Q: Which surface of the HicA toxin, from a gammaproteobacterial toxin-antitoxin system, does this antibody Fv cover?

Target: MTKIIYTNVITAFKGAGTSMRCQEAKALLRKLDFELKDGRRGGHKVYTHPHIASFTSGSLNCDHGRNPEIKKPYIKKIIKVLEKYENELVKYLEKRNE

Starting design: VH: QVQLQESGPGLVKPSETLSLTCTVSGFSSSDYFDHWVRQAPGKGLEWLGVIDSSGSADYNTPFTSRLTISVDTSKNQFSLKLSSVTAADTAVYYCARDISLALDHWGQGTLVTVSS VL: EIVLTQSPDFQSVTPKEKVTITCRASQSVVHLLHWYQQKPDQSPKLLIKHATGLVSGIPSRFSGSGSGTDFTLTINSLEAEDAATYYCQQTYSVRSTFGQGTKLEIK

Structure prediction before any mutation:
Amino acid sequence: MTKIIYTNVITAFKGAGTSMRCQEAKALLRKLDFELKDGRRGGHKVYTHPHIASFTSGSLNCDHGRNPEIKKPYIKKIIKVLEKYENELVKYLEKRNE
Amino acid sequence: QVQLQESGPGLVKPSETLSLTCTVSGFSSSDYFDHWVRQAPGKGLEWLGVIDSSGSADYNTPFTSRLTISVDTSKNQFSLKLSSVTAADTAVYYCARDISLALDHWGQGTLVTVSS
Amino acid sequence: EIVLTQSPDFQSVTPKEKVTITCRASQSVVHLLHWYQQKPDQSPKLLIKHATGLVSGIPSRFSGSGSGTDFTLTINSLEAEDAATYYCQQTYSVRSTFGQGTKLEIK
Repeated sequence: MTKIIYTNVITAFKGAGTSMRCQEAKALLRKLDFELKDGRRGGHKVYTHPHIASFTSGSLNCDHGRNPEIKKPYIKKIIKVLEKYENELVKYLEKRNE
Repeated sequence: QVQLQESGPGLVKPSETLSLTCTVSGFSSSDYFDHWVRQAPGKGLEWLGVIDSSGSADYNTPFTSRLTISVDTSKNQFSLKLSSVTAADTAVYYCARDISLALDHWGQGTLVTVSS
Repeated sequence: EIVLTQSPDFQSVTPKEKVTITCRASQSVVHLLHWYQQKPDQSPKLLIKHATGLVSGIPSRFSGSGSGTDFTLTINSLEAEDAATYYCQQTYSVRSTFGQGTKLEIK
């Protein structure tokens, strides 16, 4: 069950083309209990995880418009974070569901 | 070439437990999830549940009190038990293996009839 | 629960015509939407995975498009053997769901 949640999230990011809607990216990160905060500039967002001590933060930028998007370089950075912390995330999700 | 085969009784009495086993053969990737899907006569596909190789499972909401999915990785088998069956549980039951977050491989299906 | 609504429920079609079937999700499933073909008395067969990915061995007349909530399966030149029921499925949620199905018959 918990590995499926991680697999759903990382597969969704990996399957994105050149961009993804910002709300979709936020929803995916929240499935893993990342927290998102606005940065100092309007489109800038910072994500943290309150239960993964070894992870400090990552960032992404939502473009302007009616349906803001994040571009492929940020999608790739998110994928790298998810891969780097896979074991910690899966272990956290297992304990959350206990 | 992954192959799946459902087995179990084709006739089950009302109020009893429907029990099926899916045997998986052939090469498989390291990561997979196993699913049960059913189809009542003349109706659409209904997803029942999923299990991973560690035995962690999740079920479609209406079935959470009656459905158990289990796995025996040493035999390359996973199984379904549906308790307290009624005529509404008459269906073709499919097992399927998910390799890519899609149901890549399906069994042939087995009809289970719930009747006195 | 993520509800998938297919349209149409039924279509009678002429060979060699272009056919489109739609699937609308009640919330975004990003691209984790898949299409299956089921012929009478057969198991479903995966046609398209991840919205647009044609599965190996499936004829190139089949294609998928869309992301988020609106998805389309296209059969560009219908063959008689394509008479079947077609289902969409989402696996964005651990608790997966199928659309209600679209039955295609040949005129």

A: It covers the N-terminus and a largely helical face, from M1 to G15 and around E24, L28 and K31. Binder residues carry H: or L: for heavy or light chain, numbered sequentially along each; target residues have no prefix. All structures and outcomes come from computed interfaces, not measurements.

Q: What does the first trial, L:A51E/L:Y92I/L:S93G, do?

A: It underperforms the start badly in silico, leaving no reliable pose. L:Y92 originally lies against L28 and K31, while the other two positions contribute little contact. Losing the ring is a plausible cause, though the edits are not separated.

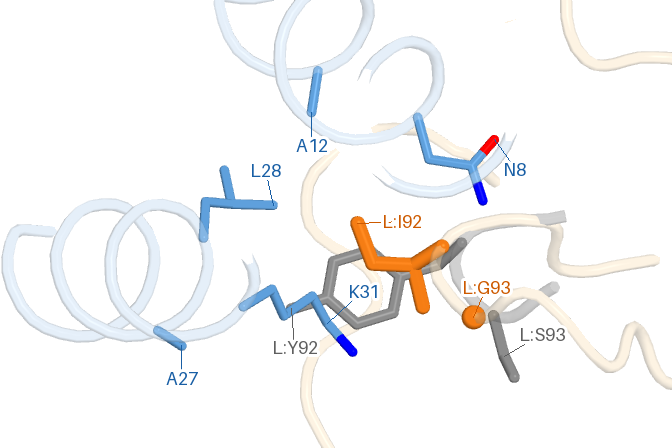
L:Y92I/L:S93G near N8, L28 and K31, with old side chains gray, new ones orange and target residues blue. Here and below, any dashes link polar atoms that lie close in one sampled model; the text follows the consensus of the predictions, so the two can differ.

Q: And H:D58G/L:H31N?

A: This pair outperforms the start in silico and becomes the current lead. Where histidine rests against A12 and G15, L:N31 hydrogen-bonds to their backbones, and L:L32 settles onto N8, T11 and A12. H:G58 mostly releases M1. A small amide may suit that exposed backbone, but either edit could be responsible.

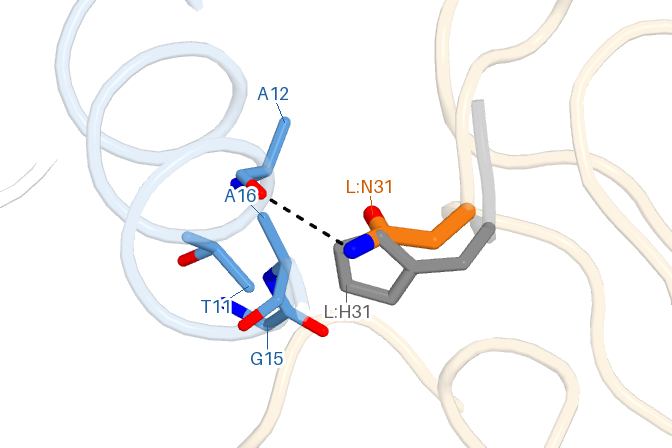
L:H31N beside A12 and G15.

Q: How does H:S53D/H:S100D/H:L101G fare?

A: It outperforms the current lead in silico, and all three edits carry forward. H:G101 gives up leucine's packing on T7, N8 and T11, while H:D100 turns a glancing contact with T11 into packing and a backbone hydrogen bond. Position H:53 has no stable partner before or after. Removing bulk may let the loop sit differently.

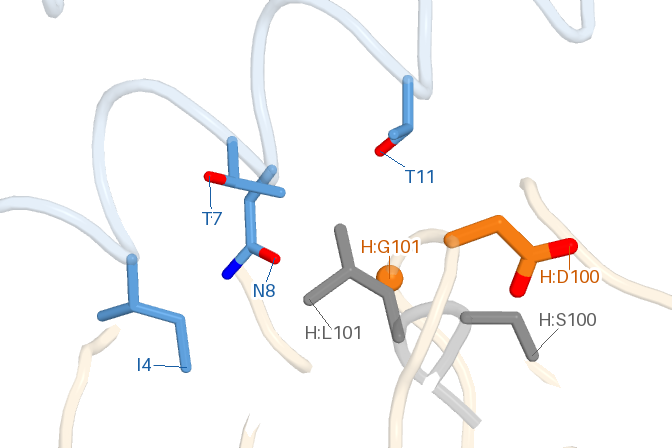
H:S100D/H:L101G facing T7, N8 and T11.

Q: What about H:G101T/L:H50D?

A: In silico, it underperforms by a wide margin. H:T101 restores packing on N8 and T11, but L:D50 loses histidine's contact with A12 and only grazes T11. Either renewed loop bulk or the missing ring could be costly.

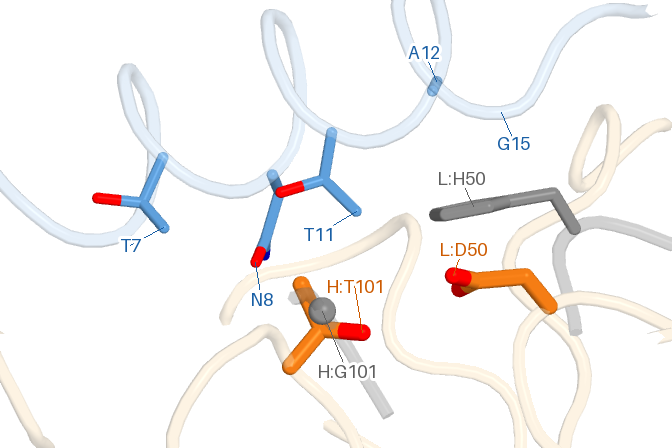
H:G101T/L:H50D around N8, T11 and A12.

Q: What happens with H:G58I/L:N31Y?

A: It strongly underperforms in silico. H:I58 gains packing on M1, and L:Y31 reaches A16 and M20, whereas asparagine in the current lead lies against E24. The hydrogen bond from L:S67 to E24 disappears. These larger side chains may displace the binder despite adding hydrophobic contact.

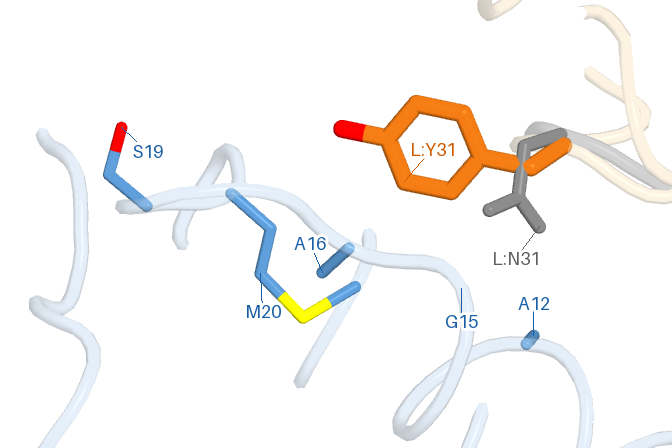
L:N31Y near A16 and M20, with the old binder laid onto the new pose.

Q: And H:V50E/H:D52M?

A: This trial underperforms severely in silico. Both original residues lie against M1, and the variant cannot be placed with confidence. A glutamate beside that nonpolar side chain may be unfavorable.

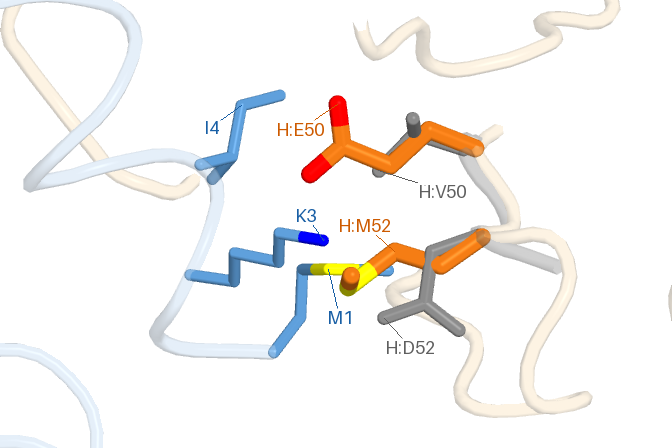
H:V50E/H:D52M near M1, K3 and I4, overlaid on the earlier pose.

Q: What comes of H:H35D/H:D100S?

A: It greatly underperforms in silico, with no dependable pose. H:H35 only brushes I4 beforehand, while H:D100 engages T11. The cost could come from losing that contact or from placing a charge near the junction of the antibody's domains.

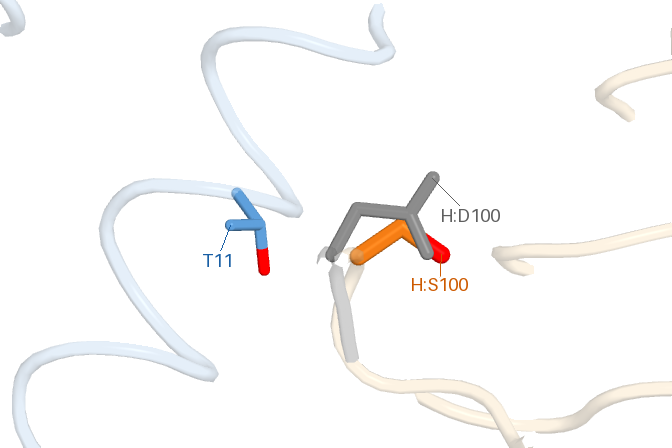
H:D100S beside T11, overlaid on the earlier pose.

Q: How about H:S56N/H:D98S?

A: It outperforms in silico and takes over as the current lead. H:N56 trades serine's hydrogen bond to the M1 backbone for packing on M1 and T2, and H:S98 drops faint contacts with I4 and N8. The binder shifts: H:D53 forms a salt bridge with K3, while L:S28 and L:N31 regain hydrogen bonds to E24 and the G15 backbone, respectively. The benefit may lie in this repositioning.

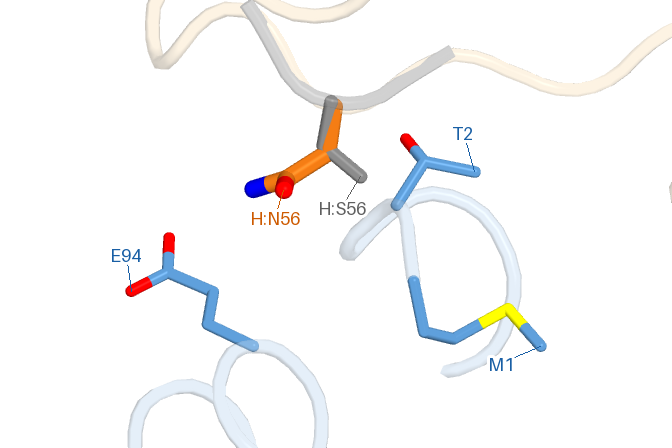
H:S56N beside M1 and T2, with the old binder laid onto the new pose.

Q: What does H:F33L/H:N56W do?

A: The pair underperforms heavily in silico, and its placement is uncertain. H:F33 spans K3, I4 and T7, a surface leucine may cover less well. Tryptophan may also crowd M1 and T2, where asparagine fits.

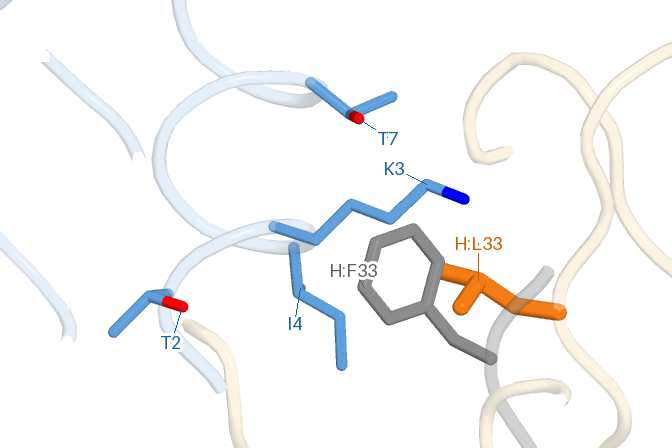
H:F33L against K3, I4 and T7.

Q: And H:D52N/L:Y92T/L:V94I?

A: In silico, this underperforms sharply. The pose moves, and H:N52 exchanges hydrogen bonds with T2 and the K3 backbone for contact with M1. L:T92 loses L28 and scarcely reaches K31, while L:I94 leaves I4 for M1 and T2, keeping I5. The missing aromatic ring is again one suspect.

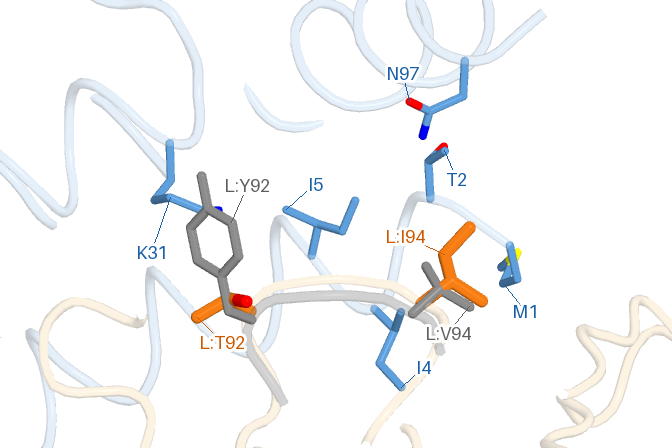
L:Y92T/L:V94I near I4, I5 and K31, with the old binder laid onto the new pose.

Q: What about H:D52T/L:S28T/L:Y92H?

A: It underperforms by a long way in silico. H:T52 lets go of T2 and K3, and the neighboring H:D53 salt bridge breaks. L:T28 preserves the hydrogen bond to E24. L:H92 keeps K31 but loses L28, suggesting that a smaller, more polar ring may not suffice.

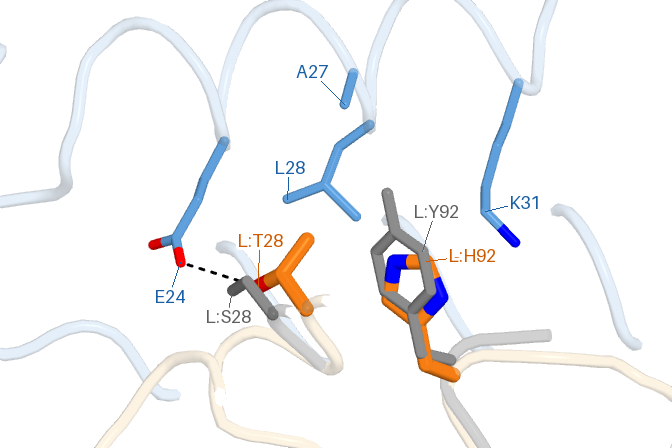
L:S28T/L:Y92H beside E24, L28 and K31.

Q: How does L:L32H/L:Y92A compare?

A: It drastically underperforms in silico, and no trustworthy pose emerges. L:L32 covers N8, T11 and A12, and L:Y92 covers L28 and K31. A polar ring and a methyl group probably replace that packing poorly.

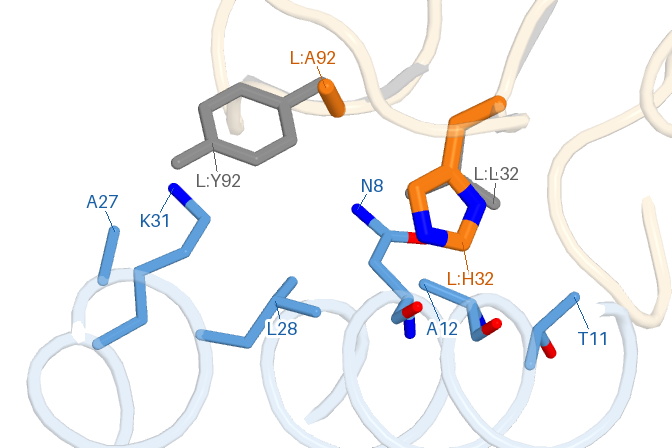
L:L32H/L:Y92A near N8, A12, L28 and K31, overlaid on the earlier pose.

Q: And L:T91I/L:Y92D?

A: This pair greatly underperforms in silico. L:D92 gains a salt bridge with K31 but loses L28, and the backbone hydrogen bond from L:91 to N8 disappears. In the shifted pose, L:N31 also loses its bonds to A12 and G15. The new charge pair apparently cannot compensate.

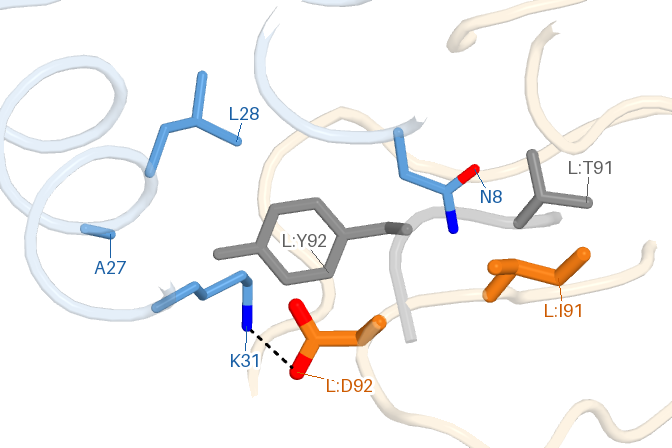
L:T91I/L:Y92D facing N8, L28 and K31.

Q: What follows from H:N56P/H:D100N?

A: It underperforms steeply in silico. H:P56 leaves M1 and T2, and H:N100 loses already faint contacts with T7 and T11. The binder moves, breaking polar links to K3, G15 and E24. Proline may distort its loop, though the lost charge could also matter.

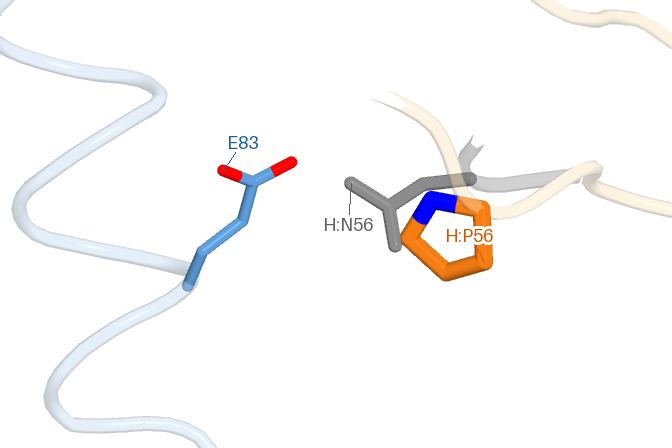
H:N56P with E83, the old binder laid onto the new pose.

Q: What about L:S28H/L:N31D?

A: In silico, it underperforms severely and lacks a credible pose. L:S28 hydrogen-bonds to E24, and L:N31 to the A12 and G15 backbones. Aspartate lacks asparagine's side-chain donor for backbone carbonyls, and histidine may crowd E24.

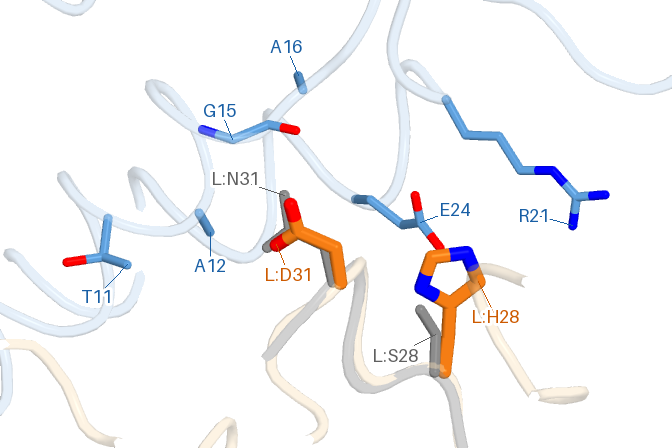
L:S28H/L:N31D near A12, G15 and E24, overlaid on the earlier pose.

Q: And H:D52I/L:S93T?

A: It roughly matches the current lead in silico and is not kept. H:I52 loses the bonds to T2 and K3 and merely brushes M1, the H:D53 salt bridge goes, and L:93 stays peripheral. Those polar contacts therefore look dispensable, unless threonine somehow compensates.

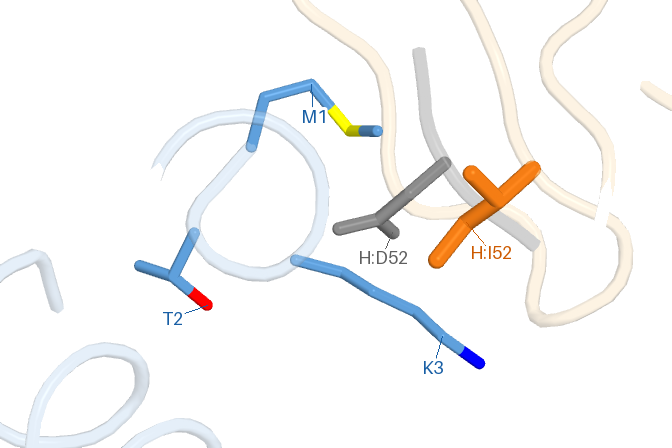
H:D52I beside M1, T2 and K3.

Q: How does H:D52K/H:N56G fare?

A: It underperforms in silico. H:K52 leaves T2 and K3 for M1, H:G56 surrenders asparagine's packing, and the H:D53 salt bridge breaks. Since isoleucine appears tolerated at H:52, positive charge near K3 or the loss of H:N56 is the likelier cause.

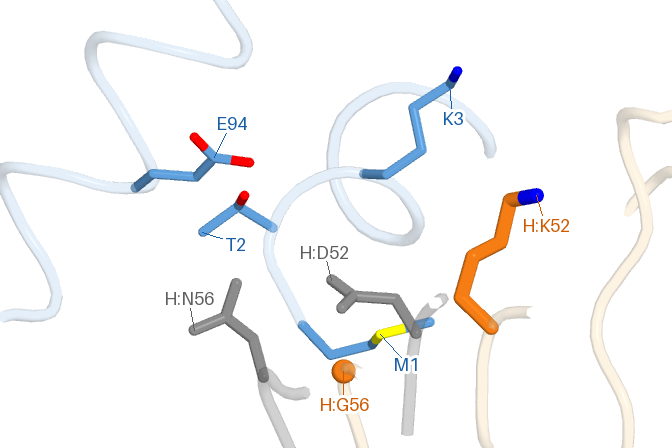
H:D52K/H:N56G around M1, T2, K3 and E94.

Q: Which design is best overall?

A: The current lead, carrying H:S53D/H:S56N/H:D58G/H:D98S/H:S100D/H:L101G/L:H31N, far outperforms the start in silico and has a confidently predicted interface.

Final design: VH: QVQLQESGPGLVKPSETLSLTCTVSGFSSSDYFDHWVRQAPGKGLEWLGVIDDSGNAGYNTPFTSRLTISVDTSKNQFSLKLSSVTAADTAVYYCARSIDGALDHWGQGTLVTVSS VL: EIVLTQSPDFQSVTPKEKVTITCRASQSVVNLLHWYQQKPDQSPKLLIKHATGLVSGIPSRFSGSGSGTDFTLTINSLEAEDAATYYCQQTYSVRSTFGQGTKLEIK

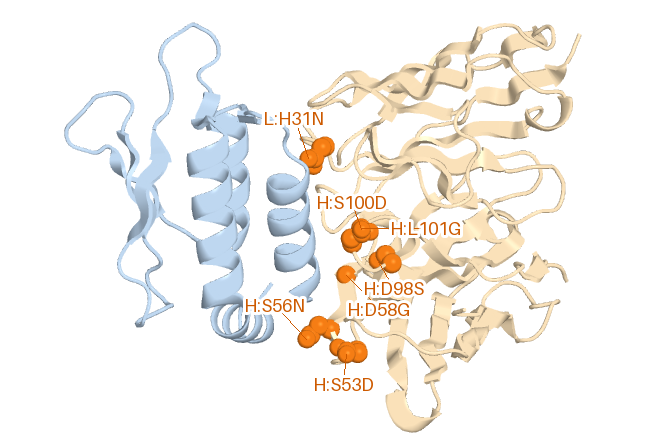
The final complex, with the target pale blue, the binder pale orange and side chains that differ from the start as orange spheres.

Q: What does this target want from a binder?

A: Every trial combines edits, so individual preferences are inferences. The predictions favor aromatic packing from L:Y92 on L28 and K31 and from H:F33 on K3, I4 and T7, supported by aliphatic L:L32 and L:V94. They favor compact, neutral polar residues around the edges: L:N31 at the A12 and G15 backbones, L:S28 at E24, and H:N56 at M1 and T2. Small H:G58, H:S98 and H:G101, with acidic H:D100, accompany the gains. Acidic residues surround K3, although the contacts of H:D52 and H:D53 appear negotiable.

The predictions argue against replacing L:Y92, putting tyrosine or aspartate at L:31, placing tryptophan or proline at H:56, or adding acids at H:35, H:50 or L:50.